Changing a minibinder against TusB

The target is the bacterial sulfurtransferase complex subunit TusB.

Target sequence: MEKKMFIMLTKSPYGCEEGKIRISNALAGDVVVFAQDSVYAATNPPGELAELVKSKMSEGIKFYASGPDCMARGVEPKFGIKQIDYPEMVDLIMECQLSY

Starting minibinder sequence: SWSSSFQIILKEIERKVKKYKKLKAEGGDPDEIEEEKKEIKKDIRVALMWLLVIYDRSDFLDEETRAVLDKFLRENFDRIFRLLQQLN

Predicted starting complex, target first:
């Protein structure tokens, strides 16, 4: 049975490759949440990252953005990425741990 | 402090996980085992809410303090993930 990973990114996509590396290692059913400065990747990612995110979405990786962090920064996610609140993030974390 | 309160919650979760594992290993009452599992999950949800609130507050701290807090948050998210795995 496959474990689902919860991946929360917090760093800007413009000065750090950590987010790209972590997304590239994600597998189908994994959850990626853009939080803090990483929400800029949900609306205006660098081109290489944009293609990676689209590819991973088609593979079944699920992408979300922190609603509070988007609001604070004036960011509107693109690519169909849904904004979520903290209780929803907790549900996602618990769901990933409950995957067999 | 926030850190102290969180550590108390985490220690209580760890204690309950040990009790849960002992009940399962000894072939305890299935209803008691399931109730303990539900209580642990409830506590974990509270702990996760605390971590997310702390995460939100870190956005406005100086870089040095934020780096220390980021390490604390990463370590405790990892800890909670490992505790959740023990509830299978």
């Amino acid at each position: 049975m496959e474990k689902k990973m919860f991946i929360m990114l917090t760093k800007s996509p413009y000065g750090c490759e950590e987010g790209k590396i972590r997304i590239s290692n994600a597998l189908a059913g994994d959850v990626v949440v853009f939080a803090q400065d990483s929400v800029y990747a949900a609306t205006n990612p660098p081109g290489e990252l944009a293609e990676l995110v689209k590819s991973k979405m088609s593979e079944g990786i699920k992408f979300y953005a922190s609603g509070p962090d988007c609001m604070a920064r004036g960011v509107e996610p693109k690519f169909g990425i849904k904004q979520i609140d903290y209780p929803e993030m907790v549900d996602l974390i618990m769901e990933c741990q409950l995957s067999y | 402090s926030w850190s102290s309160s969180f550590q108390i919650i985490l220690k209580e979760i760890e204690r309950k996980v040990k009790k849960y594992k002992k009940l399962k290993a000894e072939g305890g009452d299935p209803d008691e085992i399931e109730e303990e599992k539900k209580e642990i999950k409830k506590d974990i949800r509270v702990a996760l809410m605390w971590l997310l609130v702390i995460y939100d507050r870190s956005d406005f701290l100086d870089e040095e303090t934020r780096a220390v807090l980021d390490k604390f948050l990463r370590e405790n998210f990892d800890r909670i993930f490992r505790l959740l795995q023990q509830l299978n």

Nothing here was measured: every structure and every effect on binding is a computed prediction.

Could you assess whether K41R+Q85M makes this a better or a worse binder?

Prediction: Neither; it stays comparable. At binder position 41, in helix 2, arginine lies against target M94 as lysine did, keeping a long, positive side chain there. At 85, in helix 3, methionine only grazes target Q97, as glutamine did. The starting design remains the parent sequence, against which each variant is judged.

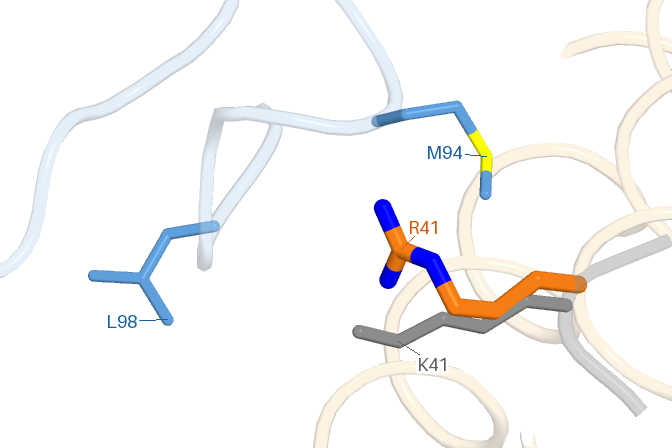
K41R near target M94 and L98, with the old side chain gray, the new one orange and target residues blue. The close-ups each come from a single predicted structure, whose polar contacts are dashed; the text goes by what most predictions agree on, which may be fewer bonds.

What is your call on D59Q: keep, cut, or indifferent?

Prediction: Keep; binding improves. The binder's D59, in helix 2, forms a salt bridge with target R73 but sits close to the like charge of target D69. Neutral glutamine hydrogen-bonds to both and rests against target Q36. Relief of the repulsion probably outweighs losing the salt bridge and a hydrogen bond from binder S58 to Q36. D59Q joins the parent sequence.

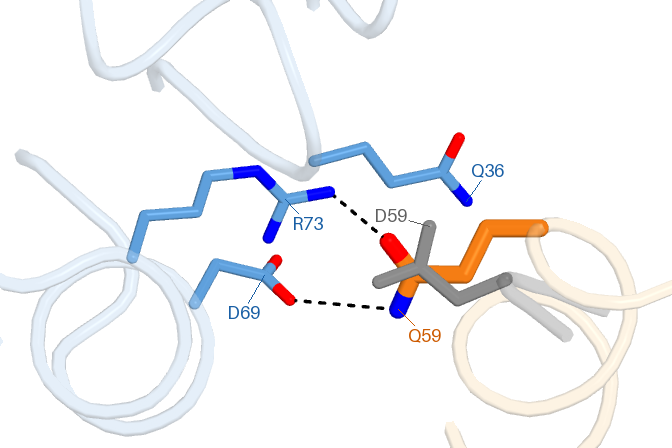
D59Q with target Q36, D69 and R73.

Evaluate R45A+D56E+L84F: better binder, worse binder, or equivalent?

Prediction: A far worse binder. The variant cannot be placed reliably on the target, so its contacts are unknown. In the parent sequence, R45 lies across target V90 and M94 and forms a salt bridge with target D91, binder D56 hydrogen-bonds to target Y86, and binder L84 touches M94. Alanine lacks arginine's reach and charge, a plausible cause, though any of the changes could contribute. All are dropped.

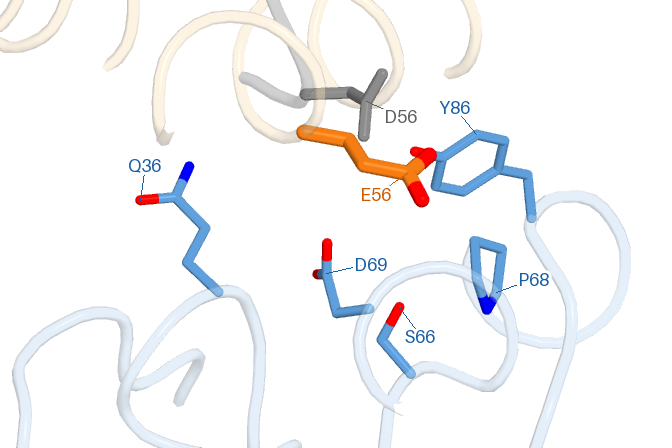
D56E, laid onto the parent sequence's pose, with target Q36, S66, P68, D69 and Y86.

Does K41E+L84F make this a better or a worse binder?

Prediction: A worse binder. Both binder positions touch target M94 before and after, so the contacts do not explain the loss. The reversed charge at 41 or the bulkier ring at 84 could be responsible. Neither is carried forward.

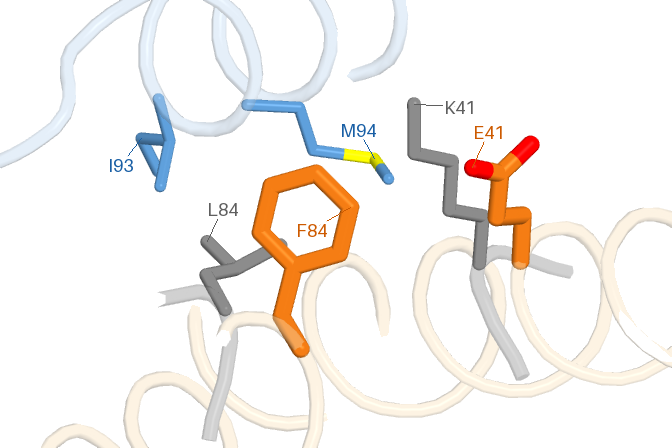
L84F and K41E with target I93 and M94.

Give me a call on F60Y+F77L: keep, cut, or indifferent?

Prediction: Keep; binding improves greatly. In binder helix 3, F77 only brushes target I93, whereas leucine settles against target F6, I93 and S99. Binder Y55 also gains a hydrogen bond to target T10. Position 60 has no lasting target contact with either residue. Leucine may fit this largely hydrophobic patch better than a rigid ring, although its effect is not isolated. Both changes enter the parent sequence.

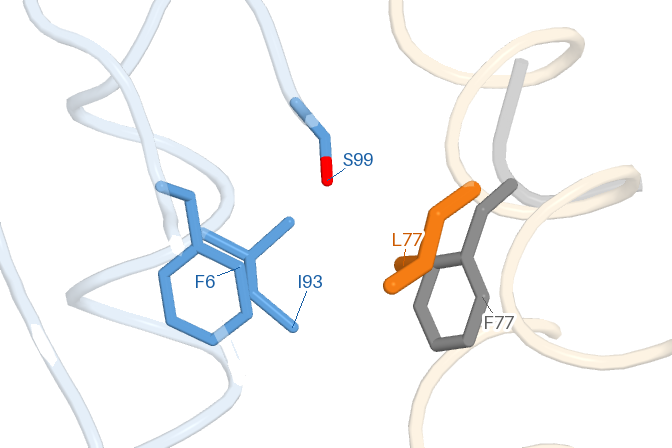
F77L with target F6, I93 and S99.

Evaluate R45Y+L52V: better, worse, or equivalent?

Prediction: A far worse binder. Again no dependable bound structure emerges. Tyrosine cannot reproduce binder R45's salt bridge with target D91, and valine shortens the binder side chain that meets target Y86 and M89. This is another collapse in which R45 is replaced, which casts suspicion on that position without proving the case. The parent sequence stands.

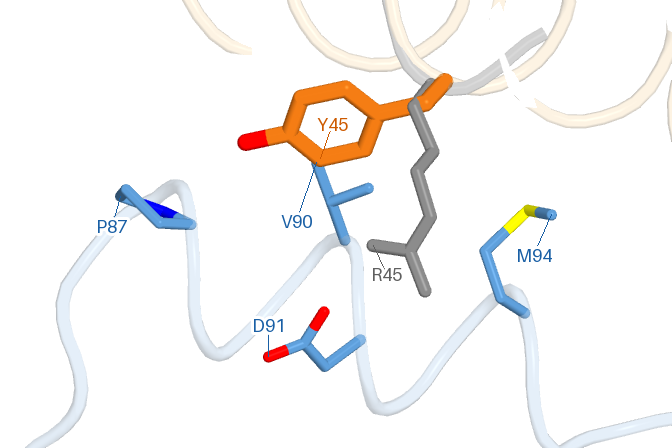
R45Y, laid onto the parent sequence's pose, with target P87, V90, D91 and M94.

Could you assess whether R74Q gives a better or a worse binder?

Prediction: Neither; it stays comparable. R74, in binder helix 3, pairs with target E18 but lies near the positive target R22. Glutamine gives up both attraction and repulsion, instead hydrogen-bonding to target S99 and touching Y100. Binder R66 gains a hydrogen bond to target Q36, while binder L77 and F81 lose touch with target F6. The gains and losses seem to cancel, and R74 stays.

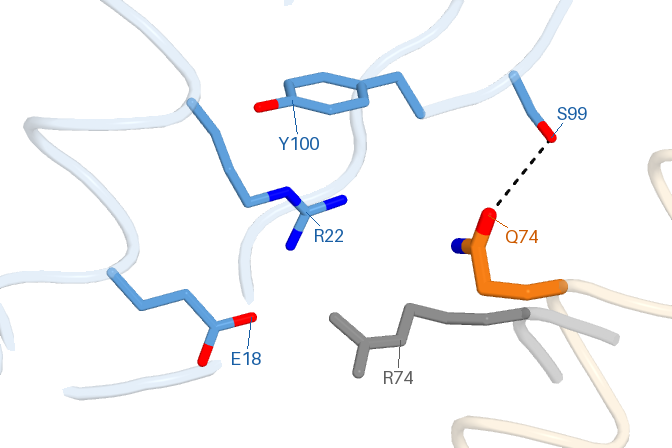
R74Q with target E18, R22, S99 and Y100.

Your call on Y55L+Q85N: keep, cut, or indifferent?

Prediction: Keep; binding improves. Leucine at binder 55, in helix 2, retains tyrosine's contacts with target M8 and Q36, including the backbone hydrogen bond to Q36, but loses the hydrogen bond and packing with T10. At binder 85, asparagine hydrogen-bonds to the backbone of target Q97, as glutamine does in the parent sequence. The contacts leave the gain unexplained, though they suggest that tyrosine's hydroxyl is dispensable. Both changes are carried forward.

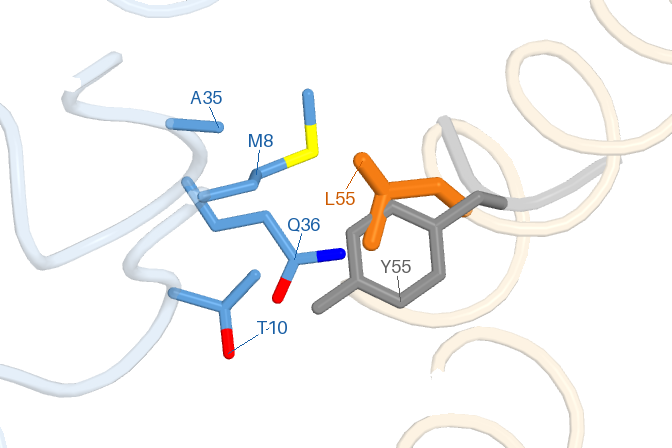
Y55L with target M8, T10, A35 and Q36.

Evaluate K71S: better binder, worse binder, or equivalent?

Prediction: Equivalent. Neither lysine nor serine at this position in binder helix 3 holds a contact with the target, which probably explains why size and charge matter little. K71 stays.

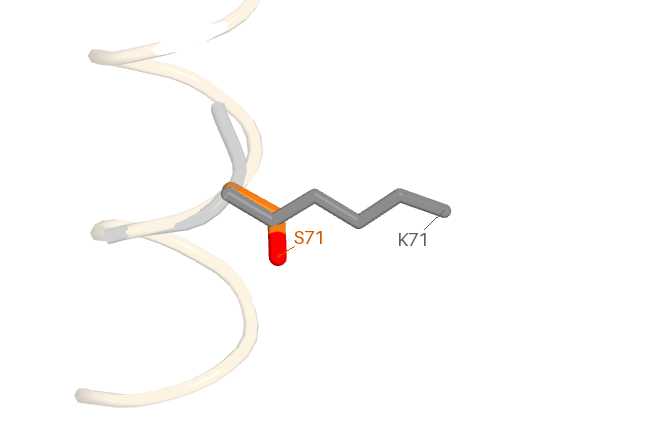
K71S, with no target residue near enough to draw.

Does L52V+F81W turn this into a better or a worse binder?

Prediction: Neither; it stays comparable. Valine at binder 52 still meets target Y86 and M89. Tryptophan at 81 covers the same target residues as phenylalanine, F6, I93 and C96 through S99, and adds hydrogen bonds to the backbone of I93 and C96. Binder M49 gains target P87, but binder R74 loses its salt bridge with E18, and binder L77 loses F6 and S99. The larger ring may displace its neighbors. Valine's being tolerated here points further toward R45Y in the earlier collapse. Neither change is kept.

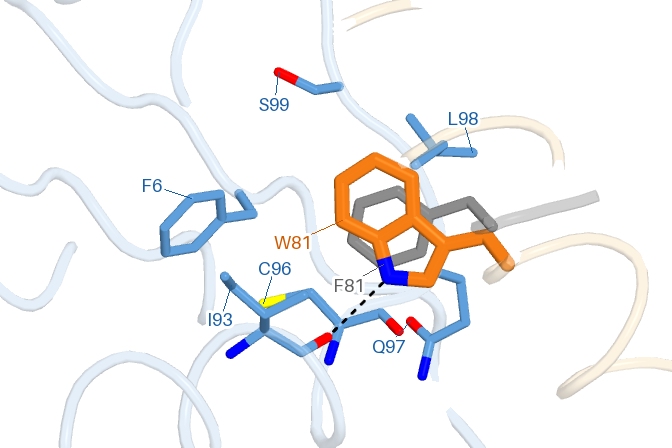
F81W with target F6, I93, C96, Q97, L98 and S99.

Give me a call on D56E+N85D: keep, cut, or indifferent?

Prediction: Indifferent; binding is flat. Glutamate at binder 56 still rests on target Y86, but loses both the hydrogen bond to it and the unfavorable closeness to target D69. Aspartate at binder 85 has no side-chain donor for the backbone of target Q97, and that contact disappears. Reduced repulsion may offset the lost bonds. D56E now seems unlikely to have caused the earlier collapse alone. The parent sequence is unchanged.

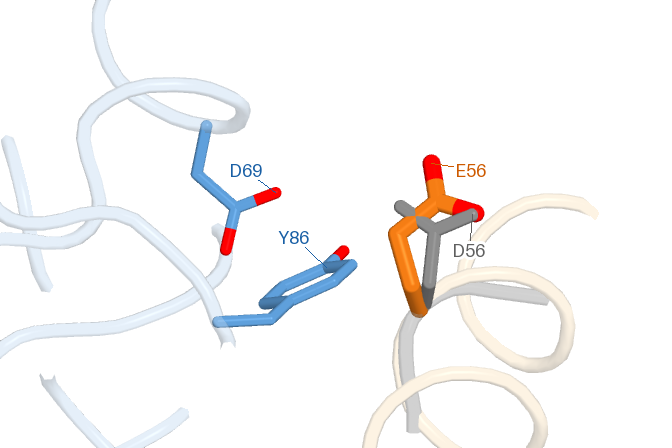
D56E with target D69 and Y86.

Evaluate V53L+R66K+F81I: better, worse, or equivalent?

Prediction: A better binder. Binder position 53 has no persistent target contact before or after, and lysine at 66 keeps arginine's hydrogen bond to target Q36. Isoleucine at 81 gives up target F6 and C96 but retains I93, Q97, L98 and S99. A compact side chain may sit more easily here, or L53 may help the binder's own packing; the contacts do not settle it. All three join the parent sequence.

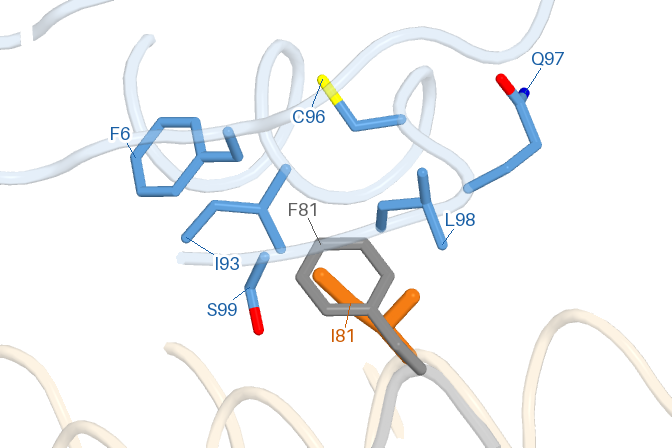
F81I with target F6, I93, C96, Q97, L98 and S99.

Could you assess whether L73F makes a better or a worse binder?

Prediction: A better binder. From binder helix 3, leucine scarcely reaches M8 on a target strand, while phenylalanine sits against it. Methionine and aromatic rings pair well, and the larger side chain probably fills a gap. This change is made alone, so it earns the credit, and it enters the parent sequence.

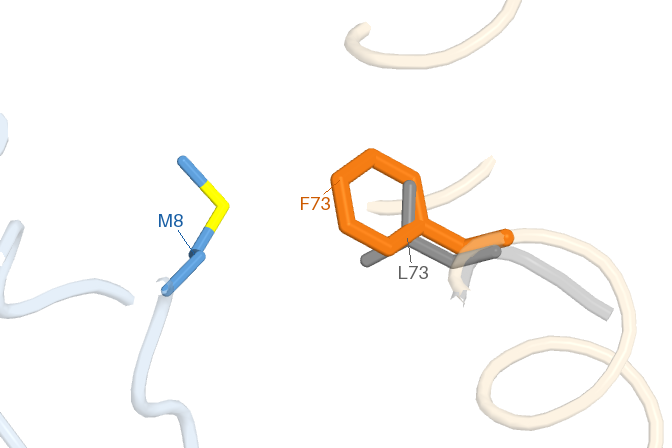
L73F with target M8.

Your call on Q7E+L84N: keep, cut, or indifferent?

Prediction: Indifferent; binding is flat. Position 7, in binder helix 1, stays clear of the target. Asparagine at binder 84 trades leucine's hydrophobic contact with target M94 for a hydrogen bond to that residue's backbone, apparently an even exchange. Neither change is adopted.

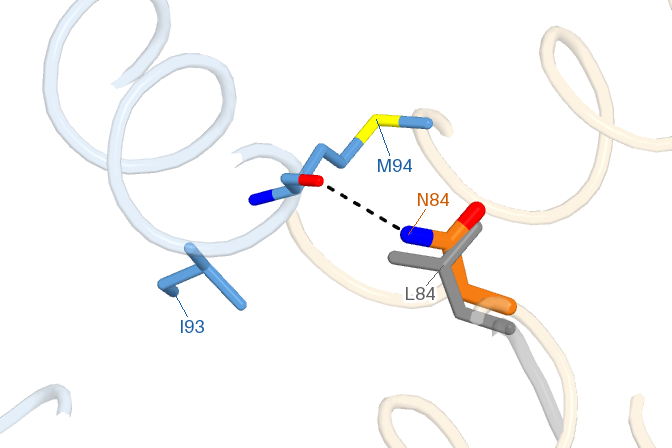
L84N with target I93 and M94.

Evaluate K22R+I44M: better binder, worse binder, or equivalent?

Prediction: Equivalent. Binder position 22, in helix 1, forms no stable contact either way. Methionine at 44, in helix 2, meets target M94 as isoleucine does, so either hydrophobic shape seems to serve. The parent sequence stands.

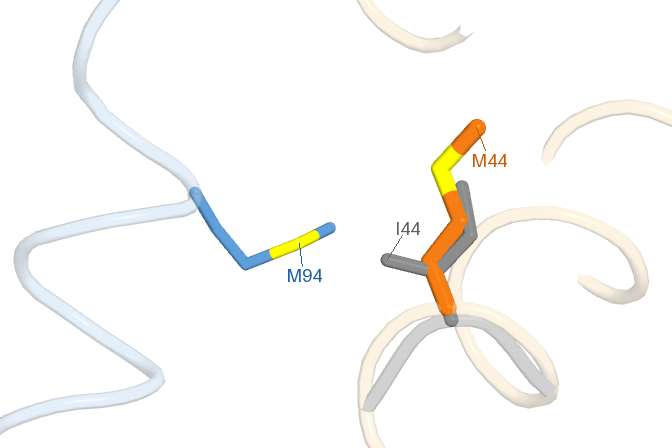
I44M with target M94.

Does D78S make this a better or a worse binder?

Prediction: Neither; it stays comparable. Aspartate and serine at this position in binder helix 3 both only skim target S99, so removing the charge probably costs little. D78 stays.

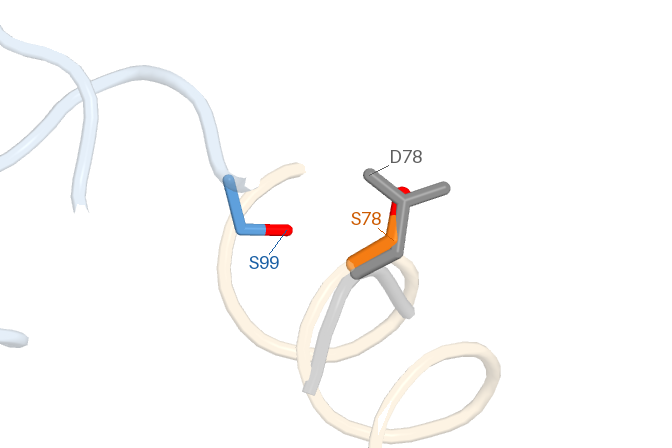
D78S with target S99.

The best design is the parent sequence established by L73F, carrying V53L+Y55L+D59Q+F60Y+R66K+L73F+F77L+F81I+Q85N. It is predicted to bind far better than the starting design, with a confidently modelled interface.

Final sequence: SWSSSFQIILKEIERKVKKYKKLKAEGGDPDEIEEEKKEIKKDIRVALMWLLLILDRSQYLDEETKAVLDKFFRENLDRIIRLLNQLN

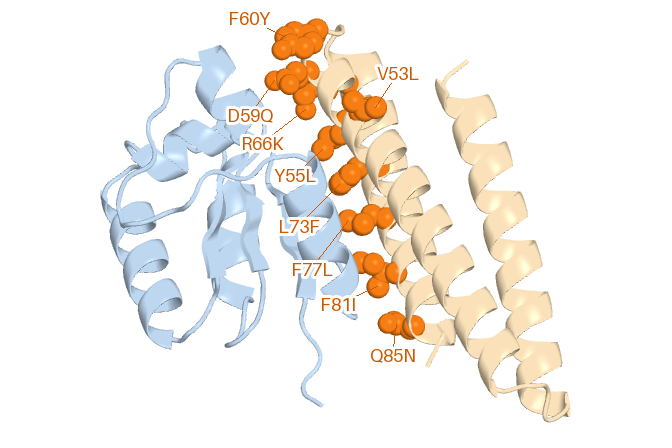
The final complex, with the target pale blue, the binder pale orange and side chains that differ from the start as orange spheres.

The predictions favor a binder that covers TusB's hydrophobic surface with helices 2 and 3. Binder I44, L48, M49 and L52 supply nonpolar contacts across target Y86, M89, V90, I93 and M94, while R45 adds a long, positive side chain that pairs with target D91. Near target M8, the favored residues are phenylalanine at binder 73 and leucine at 55. Aliphatic side chains at binder 77 and 81 suit the area around target I93 and S99, although these, like L55, arrived with other changes.

At the polar edge, the predictions favor neutral glutamine at binder 59, which can hydrogen-bond to both target D69 and R73. Binder S58 and K66 provide hydrogen bonds to target Q36 in the final model, and N85 to the backbone of Q97. The predictions argue against aspartate at 59, against replacing R45, and against combining K41E with L84F, though only the first was tested alone. Extra hydrogen bonds, as with W81, need not bring a predicted gain when neighboring contacts are lost.